# Exploring a nanobody interface with a Clostridia ACT domain protein

A tyrosine on a loop, set among both hydrophobic and acidic residues, marks the binding site on this target, an ACT domain-containing protein from Clostridia. The binder is a 112-residue nanobody.

Target sequence: MLVKQISVFLENKSGHLAEATKTLGDNQIDIRSLYIAETTDYGILRMIVDKPDEAQAALAENGFTVSETDVIAIAVPDQPGTLDGALEVLSNGNISIEYLYAYVGRHSSDAIVIIRVETPQQALEKLEQSGIRVLSAKEVYGI

Starting nanobody: EVQLVESGGGLVQAGGSLRLSCVASGISISNDILAWYRQPPGNERDWVATIVDGIEKYADSVKGRFTVSRDNAKNTLYLQMNSLEPEDTATYYCWDQLRNIWGQGTLVTVSS

In silico complex, binder last:
């Protein structure tokens, strides 16, 4: 049910991102989506990849500080208003969304929305009870 | 109302330990990028430590001596400071990057 996001600490934003993506490419790991949270002193690269355990190992071996974070993946039709419905379900359940990002899968017209929440089990229950399609890890890594 | 409030500062002898707390109210700080900064007297504010996504990173000057942690149930960020040196004397601030909110600071004085 939960999906593994790879988080990477970036010290020197210029060049460090390129090294991280090169490390993944050299290990034949495909990036499905990425998002960077930046400050003036460092950045945090957040990614969905097809082989998260291998990505973590490869990045750590190449000197990056890296972790895995549990996130929720949902599929919404790529049409106006559908994301709003999912967000409303979480809001009505008093579930705070810490961040989200989205991408379109290779073989689907649905948008895939990655959501980080404080209480993932409560969020899963609310989303499923409301008929929101929650993606398995296997589906996310293979899309 | 959104606030960050630091506490735990004080006077300590070199080699001693202190634990700083930063209590957040009005927001949940789970999974936020949270950091400790410090401002030595008469100097600019320096980065000390960051916690985000299960990552802990430290400035070289404090690595191995300081530990950052978070207690989500108490909505609190901590900084455990061990083996304190006079150079650690500063006002310590917590920071939530997402909202660009700083606490008021807590003074740490390390005497020789």
């Amino acid at each position: 049910m939960l999906v593994k996001q790879i988080s990477v600490f970036l010290e020197n934003k210029s060049g460090h991102l390129a090294e991280a993506t090169k490390t993944l490419g050299d290990n034949q790991i495909d990036i499905r989506s990425l998002y960077i949270a930046e400050t003036t002193d460092y950045g945090i690269l957040r990614m969905i990849v097809d082989k998260p355990d291998e990505a973590q190992a490869a990045l750590a071996e190449n000197g990056f500080t890296v972790s895995e974070t549990d996130v929720i993946a949902i599929a919404v039709p790529d049409q106006p208003g559908t994301l709003d419905g999912a967000l409303e379900v979480l809001s009505n359940g008093n579930i705070s969304i810490e961040y989200l990002y989205a991408y379109v899968g290779r073989h689907s017209s649905d948008a895939i929305v990655i959501i980080r929440v404080e209480t993932p089990q409560q969020a899963l229950e609310k989303l499923e009870q409301s008929g929101i399609r929650v993606l398995s890890a296997k589906e996310v890594y293979g899309i | 109302e959104v606030q960050l409030v630091e506490s735990g500062g004080g006077l300590v002898q070199a080699g001693g330990s202190l634990r700083l707390s930063c209590v957040a109210s009005g927001i949940s700080i789970s999974n936020d990028i949270l950091a400790w900064y410090r401002q030595p007297p008469g100097n600019e504010r320096d980065w000390v430590a960051t916690i985000v996504d299960g990552i802990e990173k430290y400035a070289d000057s404090v690595k191995g001596r300081f530990t950052v942690s978070r207690d989500n149930a108490k909505n609190t960020l901590y900084l455990q400071m061990n083996s304190l040196e006079p150079e650690d004397t500063a006002t310590y601030y917590c920071w939530d990057q997402l909202r660009n909110i700083w606490g008021q600071g807590t003074l740490v004085t390390v005497s020789s």

Numbering runs sequentially along each chain rather than by an antibody scheme, and the target's tyrosine is Tyr42. Every structure and effect on binding here comes from computation, not experiment. Each design adds one mutation to the baseline, the best design so far.

## I29G

Q: The binder's Ile29, in CDR1, has no steady contact with the target. True or false: the I29G design would be predicted to outperform the starting nanobody.

A: True, and it becomes the baseline. Gly29 only grazes target Ser96, but binder Ser28 gains a backbone hydrogen bond to that serine, and binder Asp32 now forms a salt bridge with target Arg46 and rests against Tyr99. Although some packing is lost elsewhere, glycine's flexibility may let the loop settle more favorably.

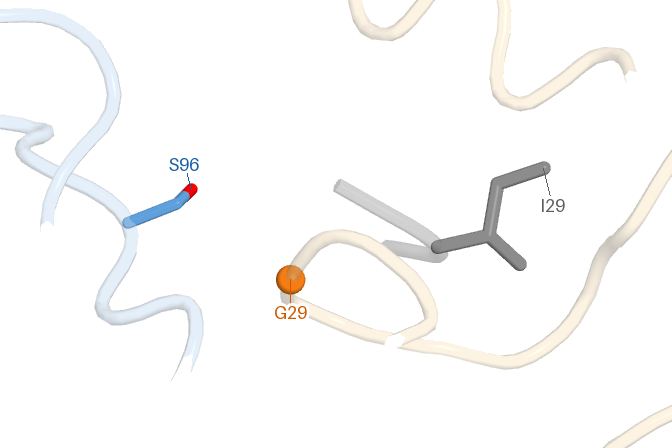
I29G near target Ser96, with the old binder overlaid on the new pose, the old side chain gray, the new residue orange and the target blue. In every panel, a dashed line is a polar contact in that particular model; only those that persist from model to model count as bonds in the text.

## K57E

Q: The binder's Lys57, in CDR2, lies against target Phe9 and Thr65 and hydrogen-bonds to the latter. Does K57E reduce predicted binding?

A: No, it holds, and the baseline is unchanged. Glu57 keeps the same contacts, suggesting that the sign of the charge matters little here, though the newly gained CDR1 contacts drop away.

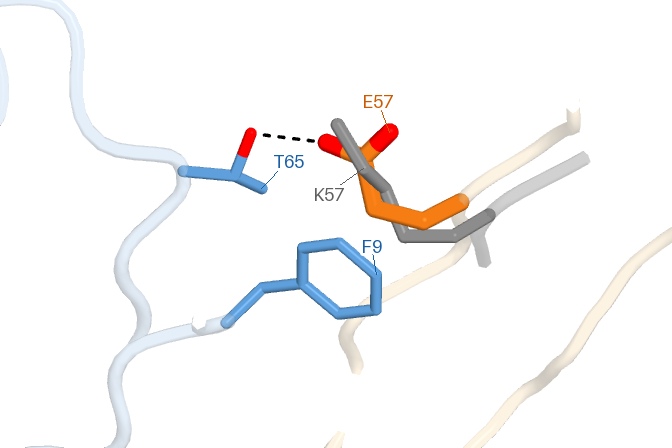
K57E with target Phe9 and Thr65.

## W95N

Q: The binder's Trp95, in CDR3, leans on target Thr39. Is the W95N design predicted to bind worse than the baseline?

A: No, they are comparable, and Trp95 stays. Asn95 has no lasting target contact, while binder Gln97 gains packing against target Tyr42. The large ring appears dispensable.

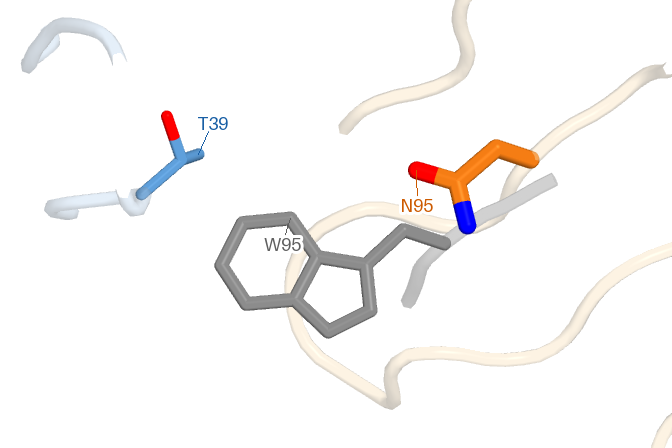
W95N with target Thr39.

## E56T

Q: The binder's Glu56, in CDR2, makes no consistent contact with the target. Would you expect E56T to destabilize the complex?

A: No, the complex is predicted to be stabilized, and E56T joins I29G in the baseline. Thr56 has no steady partner either, but binder Ile33 now meets target Ile44, and binder Gln97 packs against target Tyr42. The benefit seems indirect, perhaps from a change in local shape or less negative charge near an acidic site.

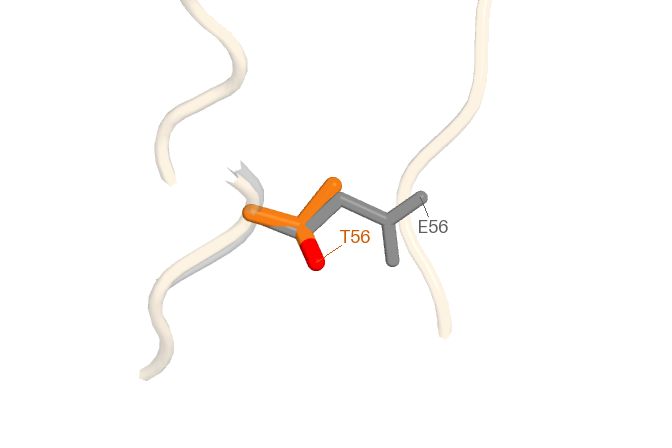
E56T, with no target residue close enough to draw.

## G29V

Q: The binder's Gly29 just brushes target Ser96. True or false: the G29V design would outperform the baseline.

A: False, it is predicted to underperform by a wide margin. Val29 finds no stable contact, binder Ile55 leaves target Val66 and Ser67, and binder Gln97 loses its hydrogen bond to target Tyr42. Valine and isoleucine both branch next to the backbone, so both may hinder a loop shape that glycine allows.

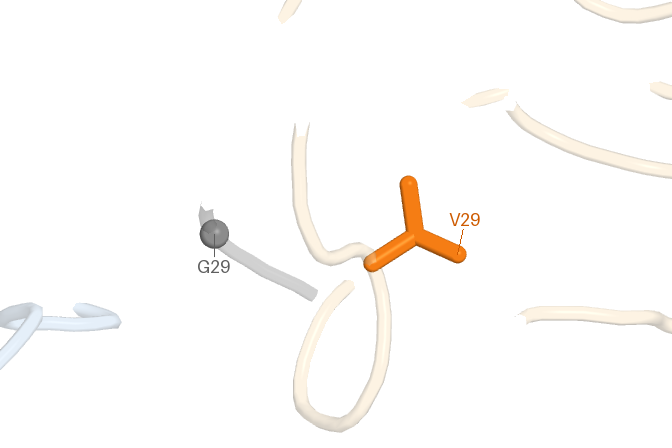
G29V, with the old binder overlaid on the new pose and no target residue near enough to show.

## I55Q

Q: The binder's Ile55, in CDR2, nestles among target Ser7, Phe9, Thr65, Val66 and Ser67. Does I55Q reduce binding?

A: Yes, predicted binding falls. Gln55 reaches only Thr65 and Ser67, and binder Asp53 loses its bonds to target Ser7 and Arg46, turning to Thr69. A polar amide probably fits this partly hydrophobic patch poorly and unsettles its neighbor.

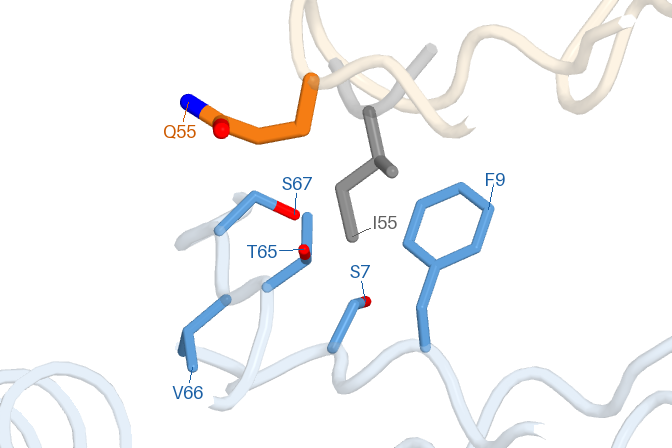
I55Q with target Ser7, Phe9, Thr65, Val66 and Ser67.

## Q97E

Q: The binder's Gln97, in CDR3, touches target Thr39 and Tyr42 and hydrogen-bonds to the tyrosine. Is the Q97E design worse at binding than the baseline?

A: Yes, it is predicted to be worse. Glu97 keeps Thr39 but lets go of Tyr42. Glutamate has much the same shape as glutamine, so the likely cause is the missing hydrogen-bond donor or the new charge near target Glu38.

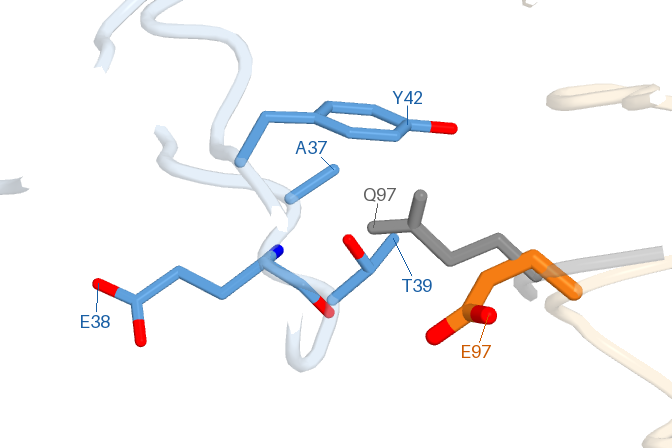
Q97E with target Ala37, Glu38, Thr39 and Tyr42.

## T50M

Q: The binder's Thr50, in CDR2, sits against target Tyr42 and hydrogen-bonds to it. Would you expect T50M to destabilize the complex?

A: Yes, the modelled complex is less stable. Met50 touches target Phe9, Tyr42 and Ile44, but the hydrogen bond is gone. Binder Trp47 and Ile33 also lose Phe9 and Ile44 respectively, so the longer side chain may simply displace its neighbors.

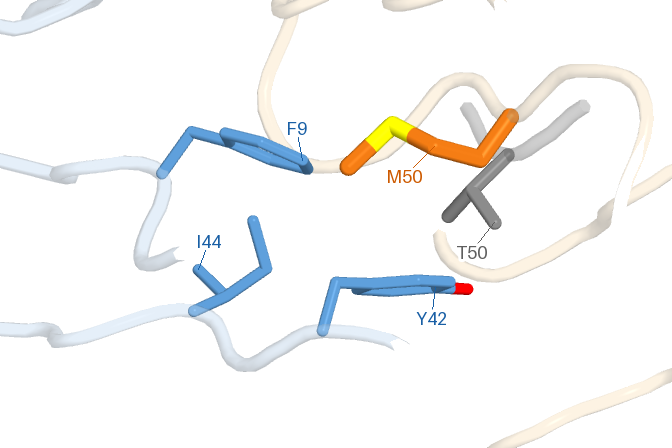
T50M with target Phe9, Tyr42 and Ile44.

## D53Y

Q: The binder's Asp53, in CDR2, forms a salt bridge with target Arg46, a hydrogen bond to Ser7 and a backbone hydrogen bond to Ser67. True or false: the D53Y design would outperform the baseline.

A: False, its predicted binding is far weaker. Tyr53 rests against both serines but makes none of those bonds, and binder Ile55 loses target Ser7 and Phe9. New salt bridges from binder Arg99 to target Glu98 and Glu118 do not compensate. A bulky, neutral ring seems ill suited to this polar spot.

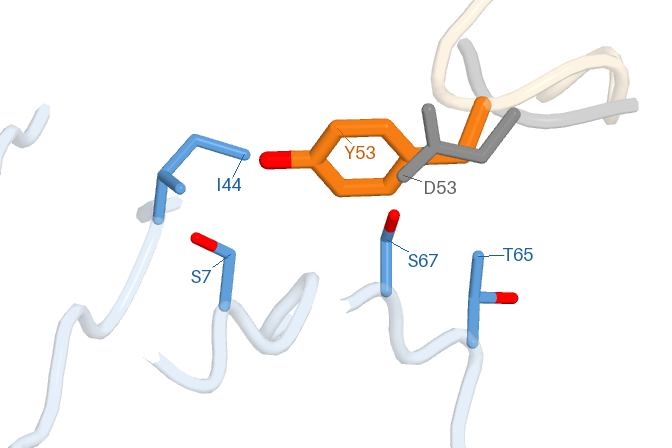
D53Y with target Ser7, Ile44, Thr65 and Ser67, the old binder overlaid on the new pose.

## T50L

Q: The binder's Thr50 offers target Tyr42 both packing and a hydrogen bond. Does T50L reduce binding?

A: Yes, predicted binding drops sharply. Leu50 touches target Phe9 and Tyr42 without a hydrogen bond, and binder Trp47 loses both rings. As with methionine, extra hydrophobic bulk appears to crowd a place suited to a small hydroxyl-bearing residue.

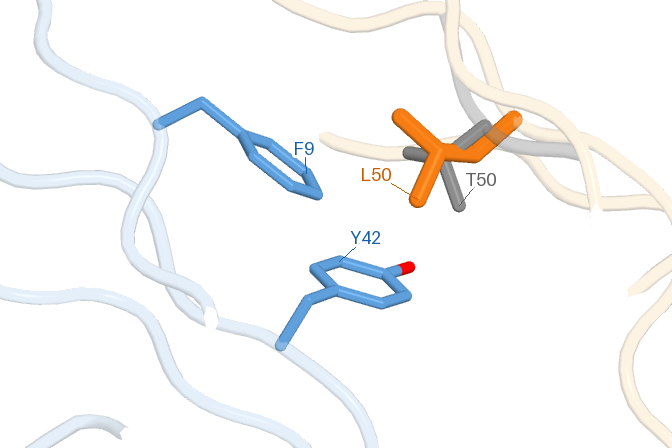
T50L with target Phe9 and Tyr42.

## D32W

Q: The binder's Asp32, in CDR1, pairs with target Arg46 and lies against Tyr99. Is the D32W design worse at binding than the baseline?

A: Yes, it is computed to be worse. Despite its size, Trp32 finds no steady partner, and packing against target Ile44, Val66 and Tyr42 thins elsewhere. Losing the salt bridge plausibly contributes.

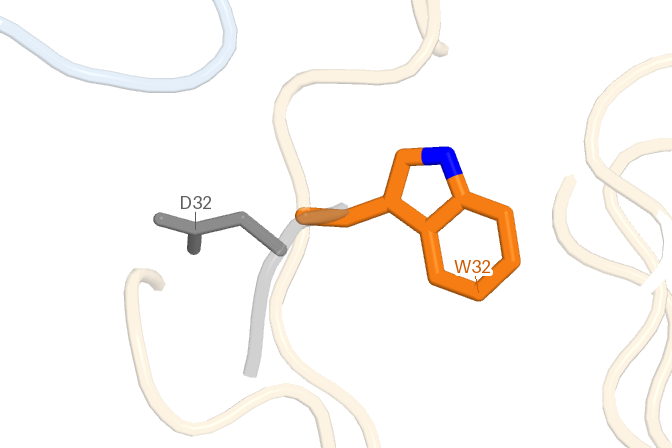
D32W, with the old binder overlaid on the new pose and no target residue within drawing range.

## S28Q

Q: The binder's Ser28, in CDR1, has a backbone hydrogen bond to target Ser96. Would you expect S28Q to destabilize the complex?

A: No, predicted stability stays about the same, and the baseline keeps Ser28. Gln28 makes no regular target contact, which suggests that this hydrogen bond adds little.

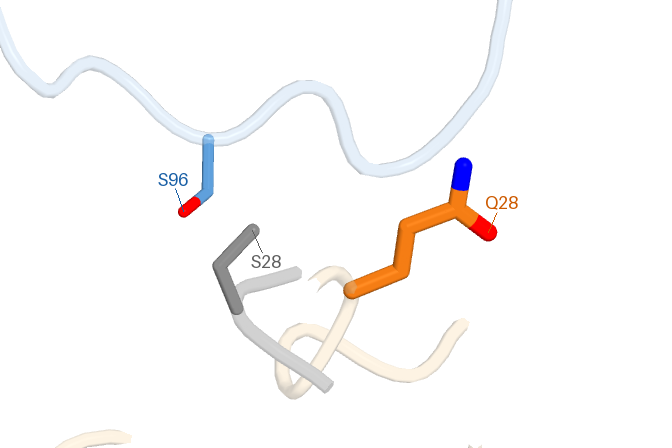
S28Q with target Ser96.

## D32S

Q: The binder's Asp32 contacts target Arg46 and Tyr99. True or false: the D32S design would outperform the baseline.

A: False, it is expected to underperform. Ser32 holds neither partner, and binder Thr50 loses its hydrogen bond to target Tyr42. Since small and large neutral replacements both fall short, aspartate's charge probably matters more than size alone.

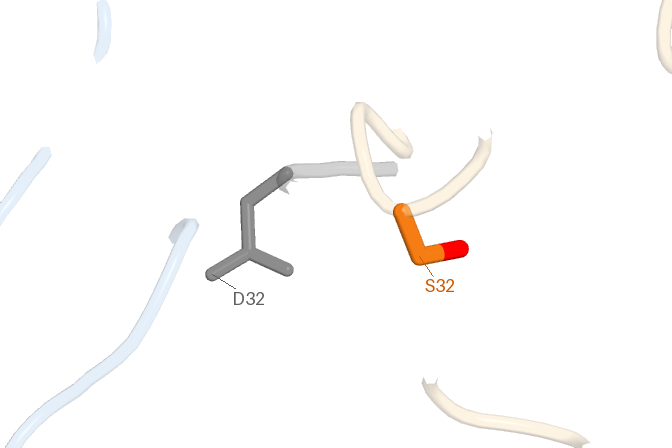
D32S, with the old binder overlaid on the new pose and no target residue close enough to appear.

## K57I

Q: The binder's Lys57 touches target Phe9 and Thr65, with a hydrogen bond to the threonine. Does K57I reduce binding?

A: Yes, modelled binding weakens. Ile57 contacts target Phe9 and Tyr42 but not Thr65, the pose shifts, and binder Thr50 no longer hydrogen-bonds to Tyr42. Lysine and glutamate both bond to Thr65, so a long side chain with a polar tip may help hold the pose.

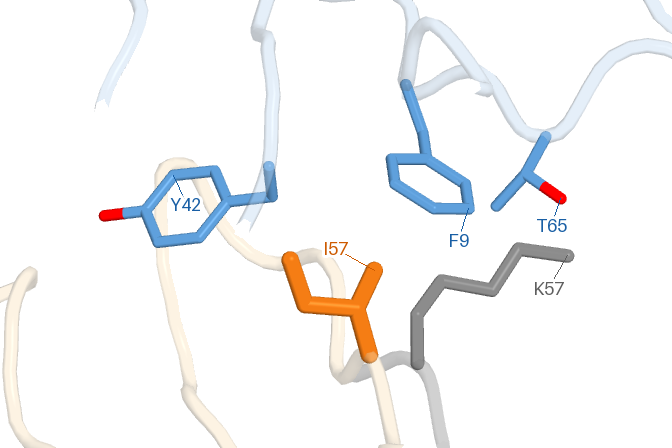
K57I with target Phe9, Tyr42 and Thr65.

## I55H

Q: The binder's Ile55 spans target Ser7, Phe9 and Thr65 through Ser67. Is the I55H design worse at binding than the baseline?

A: Yes, it is predicted to be far worse. His55 retains only Thr65 and Ser67, and binder Asp53 again gives up target Ser7 and Arg46. The resemblance to glutamine suggests that hydrophobic packing here also positions Asp53.

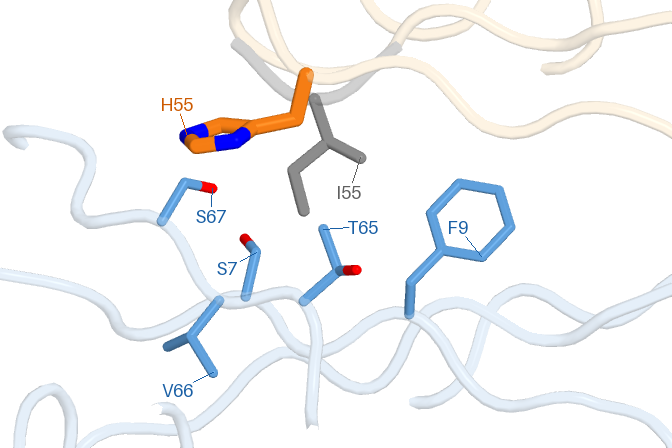
I55H with target Ser7, Phe9, Thr65, Val66 and Ser67.

## S28D

Q: The binder's Ser28 meets target Ser96 through a backbone hydrogen bond. Would you expect S28D to destabilize the complex?

A: No, computed stability is little changed, and the baseline stands. Asp28 keeps the bond, consistent with a position where the side chain has little influence.

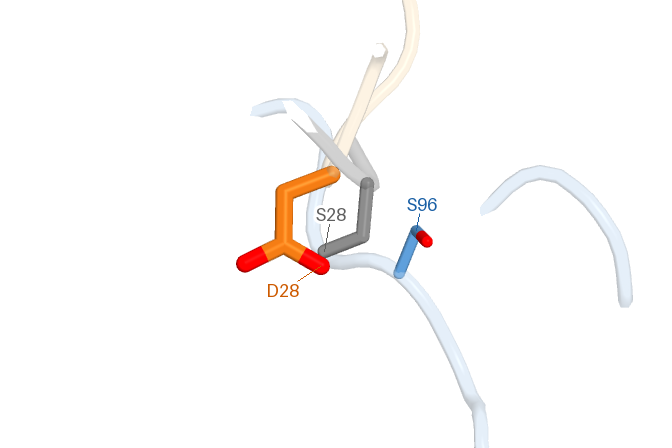
S28D with target Ser96.

## V52A

Q: The binder's Val52, in CDR2, presses against target Ile44. True or false: the V52A design would outperform the baseline.

A: True, it is predicted to bind better, and the mutation is kept. Ala52 still touches Ile44, so the contacts do not explain the gain. The smaller side chain may ease a tight fit.

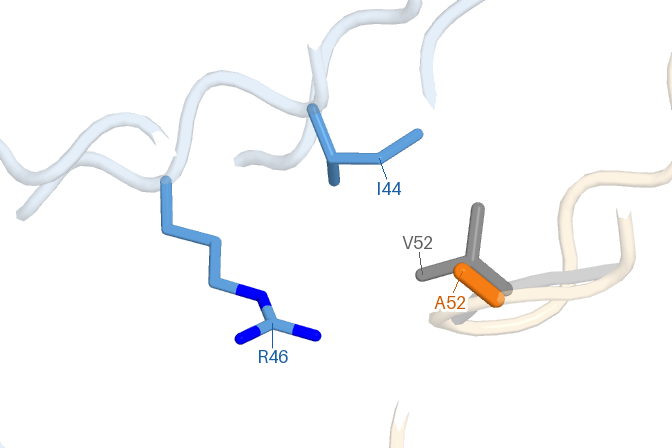
V52A with target Ile44 and Arg46.

## I29G, V52A and E56T together

The best design carries these three mutations. Its predicted binding is far better than the starting nanobody's, with moderate confidence in the modelled interface.

Final nanobody: EVQLVESGGGLVQAGGSLRLSCVASGISGSNDILAWYRQPPGNERDWVATIADGITKYADSVKGRFTVSRDNAKNTLYLQMNSLEPEDTATYYCWDQLRNIWGQGTLVTVSS

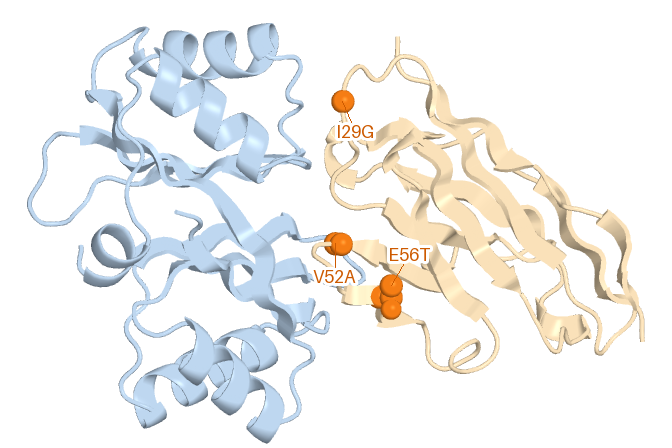
The final complex, with the target pale blue, the binder pale orange and the side chains that differ from the start shown as orange spheres.

## What this target wants from a binder

The predictions favor an interface built around the binder's CDR2. Hydrophobic Ile55 covers the target patch around Phe9, acidic Asp53 engages target Ser7 and Arg46, and small, polar Thr50 hydrogen-bonds to target Tyr42. Binder position 57 suits a long polar side chain of either charge that reaches target Thr65. In the binder's other loops, Asp32 gives Arg46 a second acidic partner, and the neutral amide of Gln97 gives Tyr42 another hydrogen bond.

Around these anchors, the predictions favor smaller binder residues: glycine at 29, alanine at 52 and threonine at 56. Positions 28 and 95 tolerate the replacements tried. The binder's framework Tyr37 and Trp47 also contact the target, but their importance is untested.

In the binder, the predictions argue against β-branched residues at 29, larger hydrophobic ones at 50 and polar ones at 55. They also disfavor removing the acid at 32 or 53, adding one at 97, or losing the polar tip at 57.